# Side-chain replacements in a minibinder against a GNAT acetyltransferase

The binder covered a largely β-strand surface, rich in aromatic and aliphatic side chains and dotted with acidic ones. This surface belonged to the target, an acetyltransferase (GNAT) domain-containing protein from Lachnospiraceae.

Target sequence: MDEHEVYAELAMDLRNDSPIKVPYTPQEGITFGLFKGNIETVKEAVAKVDEHWLPYFNENSEVFCGFDGDKIVSFCNVGNWGVHDGVSVGGPGCVGTIPEYRERGIGLEMVRLATELLKERGVEVSWIHFTHIKEWYMKLGYETVLVWNKYGIIEEKQ

Starting binder: VSFYAKLHHLSSAQQIVERHERDPEAVDLEKTEIIVRGLKKYLGRDPEGQSYIRQLEDILAAA

Predicted structure:
Amino acid sequence: MDEHEVYAELAMDLRNDSPIKVPYTPQEGITFGLFKGNIETVKEAVAKVDEHWLPYFNENSEVFCGFDGDKIVSFCNVGNWGVHDGVSVGGPGCVGTIPEYRERGIGLEMVRLATELLKERGVEVSWIHFTHIKEWYMKLGYETVLVWNKYGIIEEKQ
Amino acid sequence: VSFYAKLHHLSSAQQIVERHERDPEAVDLEKTEIIVRGLKKYLGRDPEGQSYIRQLEDILAAA
């Protein structure tokens, strides 16, 4: 780990009735939803973003995607982190958009919808683990709760 | 120990163990060392923390 690398953990409290709202202009041919099919199709898209994430996508994974027709253009795991101090925790993980579809708001809308899915399921806290791009998630209303580096936690809220 | 500090260390340890089960060569050993130190600091007396410390140290020793 680079001496200057800093990582953020973000969280969103889902225990409210407030919908998650961000600007998104619908893109022709782009849809969103849970992936159904052979996980290898997801892994083809994952490999275009980060090959190190391939082990996290397997037959037991639940994956939420953005699609252009039949093509997966954006993806994330719908993570289950269990119950901690009586609070159910989930969260999108390994979030990616293939290069040709970046900067169109697709990835952020996908994460918004995946977070709404977790909320609909009764998940109480959505947690974003191990990110360098905290400002992107903050657009949805995620809040930085920890900052850490190779020496451990260097900043925490609360 | 705060809720988020506990969540961070326990969830990171779970992820490391799961990655090791699927693909041992993909495990980030430096991150694993960082998480072990945090588990000892924040969760050294917690049975779940102790269990993860043992598992992660085994991973480090086998590398």

The 63-residue minibinder made most of its contacts through its first helix, with support from the second. Each variant was built on, and compared with, the best design so far, called the template. Every verdict on binding was a prediction from a modeled interface, with neither structures nor outcomes measured.

## Variant 1: Phe3→Asn and His8→Val

Together, Phe3→Asn and His8→Val were predicted to diminish binding sharply. In the first helix, Phe3 had rested against target His84, Asp85 and Val87, whereas asparagine only grazed Asp85. Val8 kept target Glu9 and Leu146 but exchanged Trp148 for Trp127. The binder also lost the Lys6 salt bridge and hydrogen bonds from Ser2 and Gln15. This variant could not apportion blame between the replacements, and both were dropped.

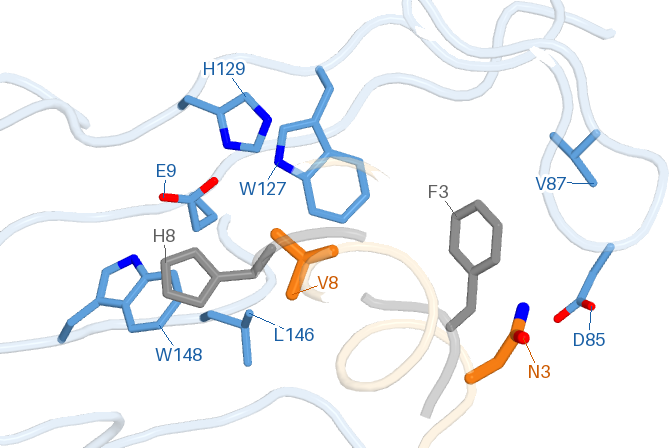
Phe3→Asn and His8→Val, with old side chains in gray, new ones in orange, and target residues including Glu9, Asp85 and Trp148 in blue. Throughout, dashed lines are the polar contacts of just the one model drawn; some don't hold up in repeat predictions, and the text doesn't count them.

## Variant 2: Ala5→Ile

Predicted affinity rose with Ala5→Ile. Alanine had scarcely reached target Leu146, Ile153 and Glu156, while isoleucine settled against Glu156. The larger side chain probably filled space left open beside the first helix. Farther along, binder Arg19 gained contact with target Pro55, and binder Gln15 lost target Trp81 and His129. This variant became the template.

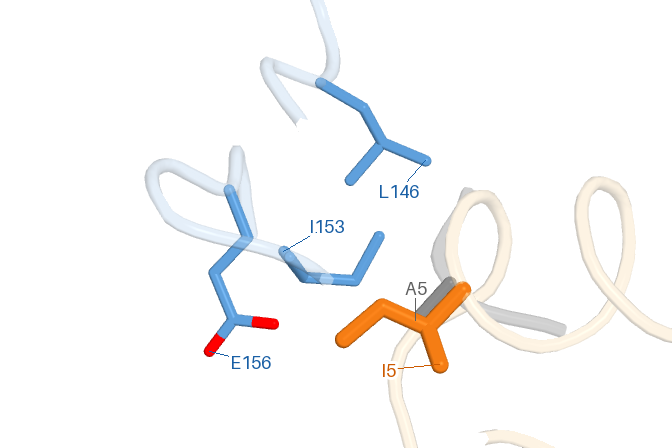
Ala5→Ile beside target Leu146, Ile153 and Glu156.

## Variant 3: Asp23→Ala

Asp23→Ala was computed to be neutral. Neither side chain at this binder loop position made lasting contact with the target, which likely explained why removing the charge mattered so little. Aspartate stayed.

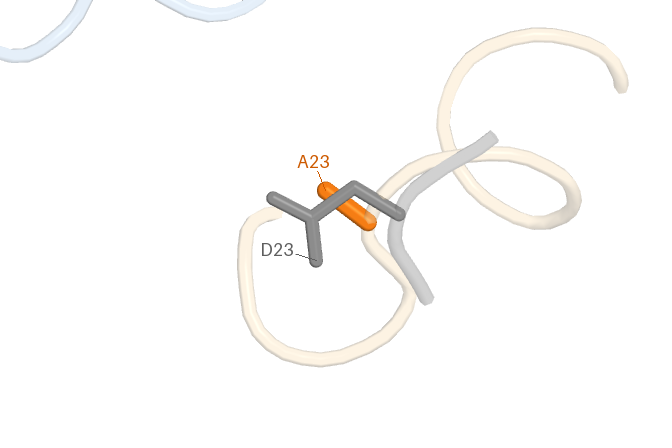
Asp23→Ala, with no target residue near enough to be drawn.

## Variant 4: His8→Trp

His8→Trp left predicted affinity about the same. Tryptophan preserved the hydrogen bond to target Glu9 and the packing against Leu146 and Trp148, and its larger ring also reached Trp127 and Ile153. Losses elsewhere, including the hydrogen bond from binder Ser12 to target His129, may have offset that gain. The template kept histidine.

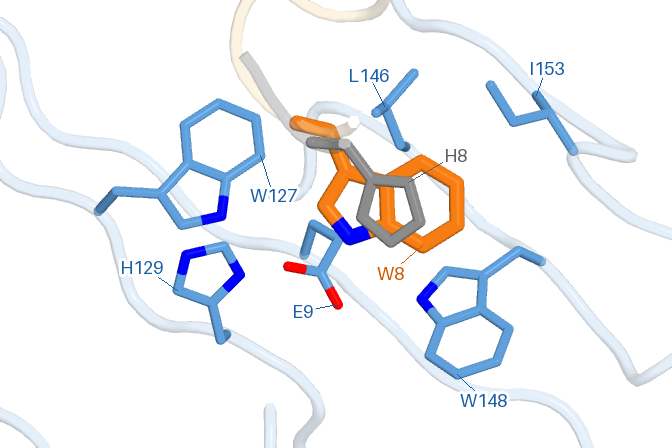
His8→Trp among target Glu9, Trp127, Leu146, Trp148 and Ile153.

## Variant 5: Gln15→Val and Arg19→Leu

The variant carrying Gln15→Val and Arg19→Leu outperformed the template in silico. Late in the first helix, Gln15 had touched target Tyr56, whereas valine met Trp81. Leu19 held on to target Tyr56 but lacked arginine's contact with Pro55. Compact nonpolar side chains plausibly suited these aromatic rings better than long polar ones, though neither replacement was tested alone. Both were carried forward.

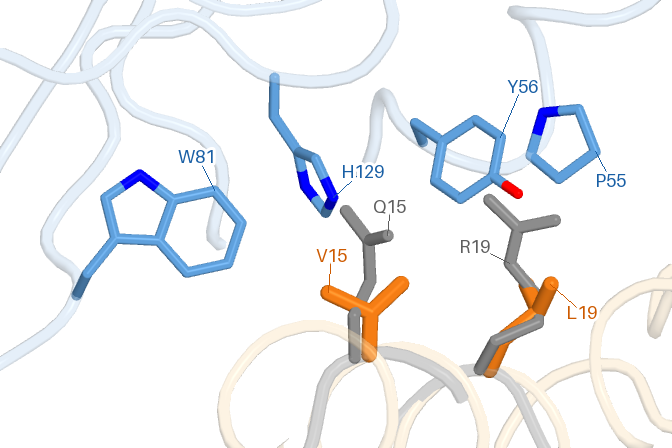
Gln15→Val and Arg19→Leu near target Pro55, Tyr56 and Trp81.

## Variant 6: Ser11→Phe

Ser11→Phe was predicted to destabilize the complex. Serine had sat midway along the first helix, against target Trp81 and Trp127. Phenylalanine added target His129, but binder Val15 parted from target Trp81, and binder His8 lost its hydrogen bond to target Glu9. The ring may have been too bulky to fit without disturbing its neighbors. Serine was retained.

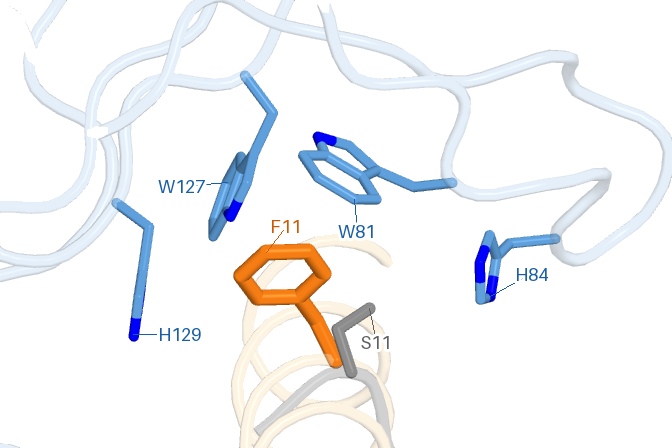
Ser11→Phe with target Trp81, His84, Trp127 and His129.

## Variant 7: Lys6→Tyr and Leu7→Met

With Lys6→Tyr and Leu7→Met, predicted affinity held steady. Tyrosine gave up lysine's salt bridge to target Asp85 and only brushed that residue. Methionine kept leucine's contacts with target His84, Val89 and Trp127 and extended to Trp81. Added packing, here and at binder Ile5 and Leu10, may have compensated for the missing charge pair. Neither replacement was adopted.

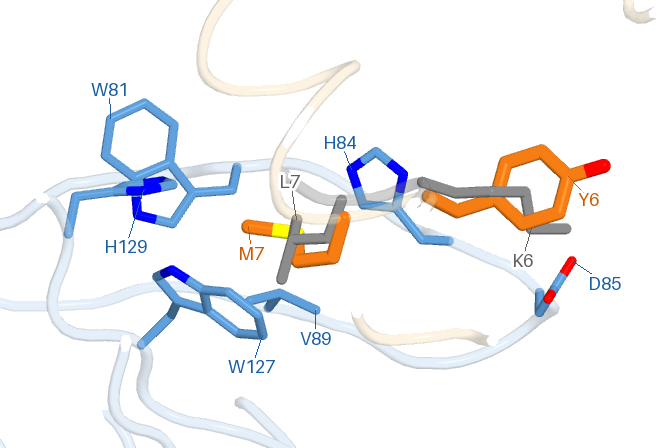
Lys6→Tyr and Leu7→Met beside target Trp81, His84, Asp85, Val89 and Trp127.

## Variant 8: Phe3→Trp and Arg37→Lys

The combination of Phe3→Trp and Arg37→Lys roughly matched the template in silico. Tryptophan retained phenylalanine's contacts, spread onto target Val89 and Val125, and hydrogen-bonded to the His84 backbone. In the second helix, lysine lost the hydrogen bond that arginine had made to the backbone of target Lys150. The effects may have canceled, or both may have been small. The template was unchanged.

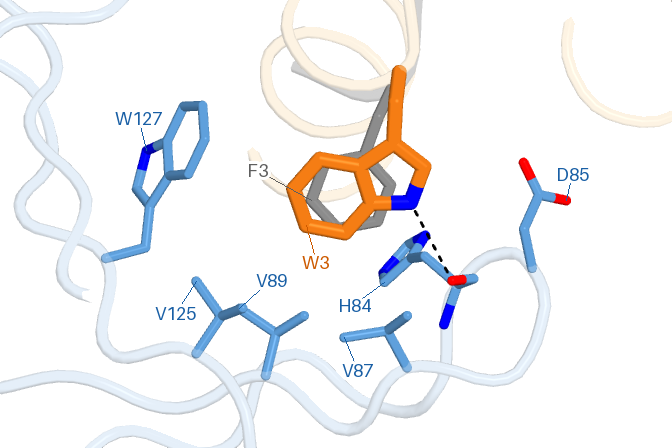
Phe3→Trp among target His84, Asp85, Val87, Val89 and Val125.

## Variant 9: Lys6→Arg

Lys6→Arg was predicted neither to boost nor to diminish binding. Arginine formed a salt bridge with target Asp85 just as lysine had, suggesting that either positive group served equally well. Lysine remained.

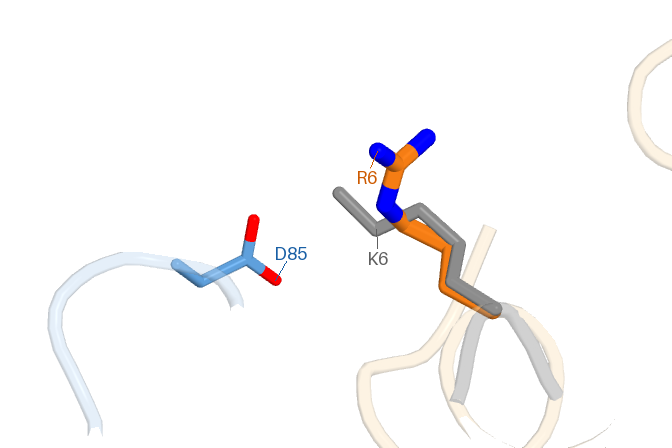
Lys6→Arg next to target Asp85.

## Variant 10: Lys6→Arg and Glu30→Asp

Pairing Lys6→Arg with Glu30→Asp was also computed to be neutral. The salt bridge to target Asp85 persisted. In the second helix, the shorter aspartate kept glutamate's hydrogen bond to the backbone of target Met1 but no longer lay against that residue, apparently at little cost. The pair was set aside.

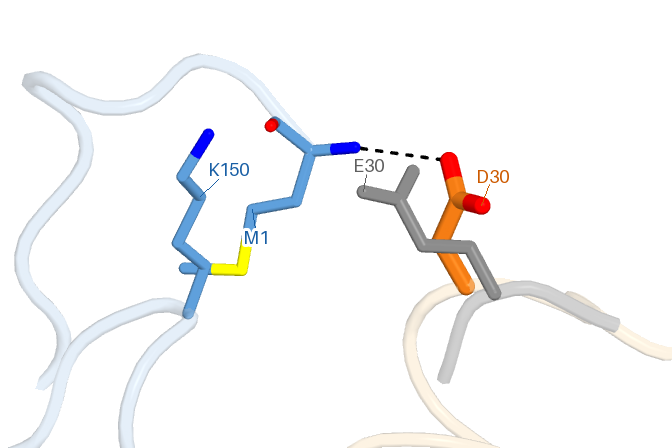
Glu30→Asp near target Met1 and Lys150.

## Variant 11: Lys6→Ile

Predicted affinity fell with Lys6→Ile. The salt bridge to target Asp85 disappeared, and isoleucine found no stable contact in its place. The tyrosine variant had lost the same bridge without penalty, but it had also carried Met7 and gained packing nearby. The charge pair therefore seemed useful when nothing made up for its absence. The template kept Lys6.

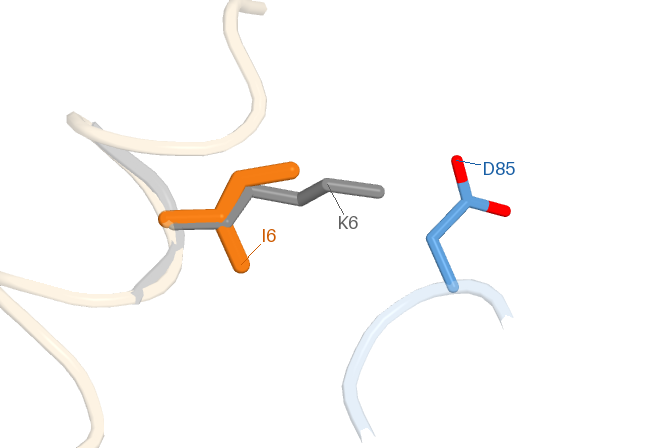
Lys6→Ile next to target Asp85.

## Variant 12: Leu7→Val

Leu7→Val was predicted to stabilize the complex. Valine touched target His84, Val89 and Trp127 just as leucine had, so its own contacts did not explain the result. Nearby, binder Phe3 shifted from target Asp85 to Val89 and Val125, and binder Ile5 reached target Leu146, although binder Tyr4 and Ser11 lost some packing. The shorter side chain perhaps let the helix seat more snugly. This variant became the template.

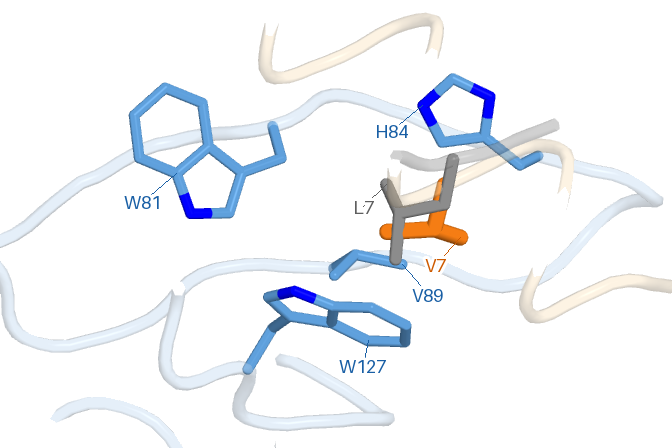
Leu7→Val among target Trp81, His84, Val89 and Trp127.

## Variant 13: Leu10→Phe and Ser12→Met

Leu10→Phe and Ser12→Met made no appreciable difference to predicted binding. Phenylalanine leaned on target His84, as leucine had. Methionine lay against target His129 and Phe130, where serine had only skimmed His129, while binder Ile5 lost target Leu146. Covering more of the aromatic surface brought no net benefit, and neither replacement was kept.

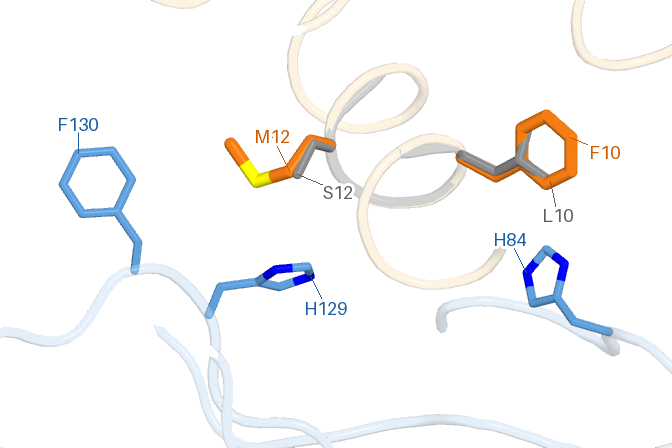
Leu10→Phe and Ser12→Met with target His84, His129 and Phe130.

## Variant 14: Phe3→Asn

On its own, Phe3→Asn performed about as well as the template in silico. Asparagine surrendered the ring's packing against target His84, Val87, Val89 and Val125, but made a possibly compensating hydrogen bond to the His84 backbone. This pointed to His8→Val, or the combination, as the source of the large loss in variant 1, although the template had changed since then. Phe3 stayed.

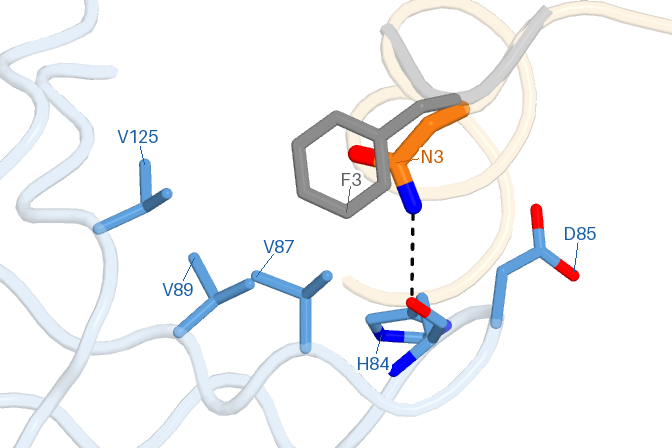
Phe3→Asn beside target His84, Val87, Val89 and Val125.

## Variant 15: His8→Arg

Predicted affinity was essentially unchanged by His8→Arg. Arginine replaced histidine's hydrogen bond to target Glu9 with a salt bridge and still rested against Leu146 and Trp148. Binder Ile5, however, lost contact with target Leu146 and Ile153, which may have erased any electrostatic gain. Histidine was retained.

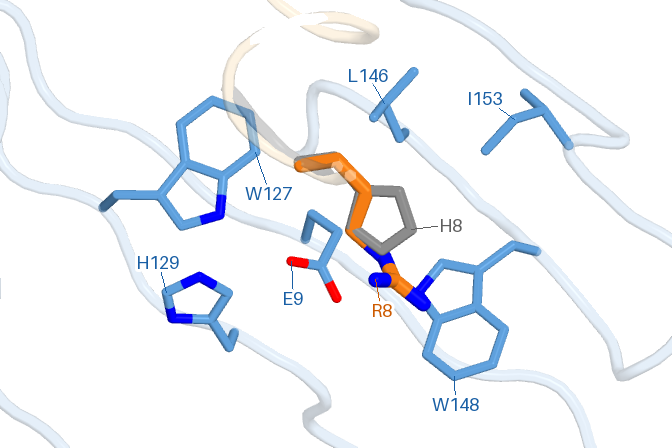
His8→Arg among target Glu9, Leu146, Trp148 and Ile153.

## Variant 16: Tyr4→Trp and Ile5→Leu

Tyr4→Trp with Ile5→Leu was computed to be neutral. Like tyrosine, tryptophan covered target Trp127, Val145, Leu146 and Lys157. Like isoleucine, leucine met target Leu146, Ile153 and Glu156. Similar chemistry against the same partners probably accounted for the tie, and the template stood.

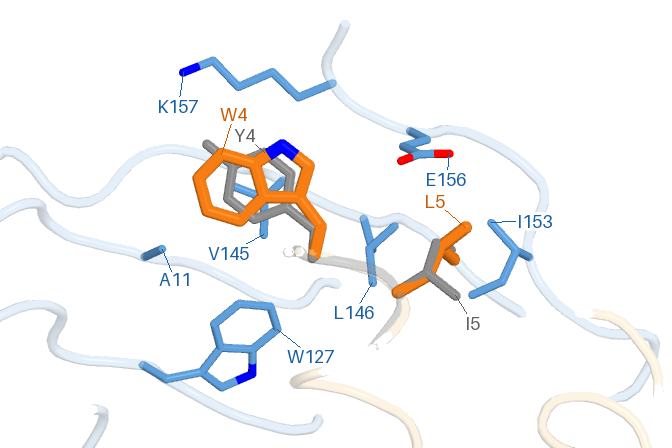
Tyr4→Trp and Ile5→Leu near target Trp127, Val145, Leu146, Ile153 and Glu156.

## The final design and what the predictions favored

The best design was variant 12, which combined Ala5→Ile, Leu7→Val, Gln15→Val and Arg19→Leu. It outperformed the starting binder in silico by a wide margin, and its interface was modeled with confidence.

Final binder: VSFYIKVHHLSSAQVIVELHERDPEAVDLEKTEIIVRGLKKYLGRDPEGQSYIRQLEDILAAA

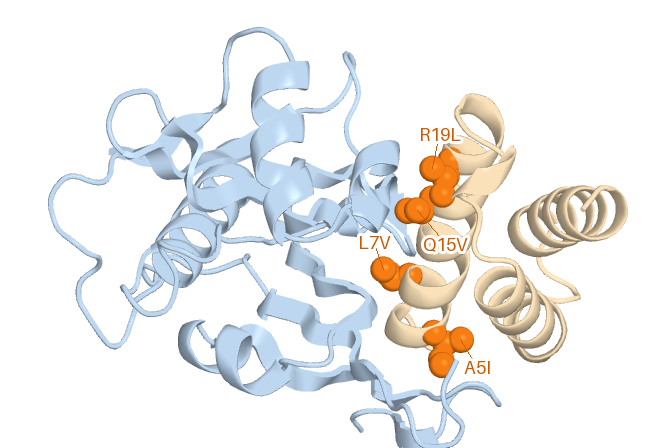
The whole final complex, with the target in pale blue, the binder in pale orange, and side chains that differ from the start as orange spheres.

The predictions favored a first helix bearing modestly sized nonpolar side chains. Binder position 5 suited isoleucine or leucine against target Leu146, Ile153 and Glu156, and position 7 suited valine against target His84, Val89 and Trp127. Binder Val15 and Leu19, favored as a pair, covered target Pro55, Tyr56 and Trp81. Either aromatic residue tried at binder position 4 served, while position 3 tolerated quite different chemistries. The second helix added contacts around target Met1, Lys150 and Ile153.

Near the target's acidic residues, the models favored lysine or arginine at binder position 6, facing target Asp85. At binder position 8 they accepted histidine, tryptophan or arginine, each able to bond with target Glu9 while reaching Trp148. They argued against a bulky ring in place of binder Ser11, against removing the charge at position 6 without compensation, and, less certainly, against valine at position 8. Larger side chains that merely touched more of the target were no guarantee of higher predicted affinity.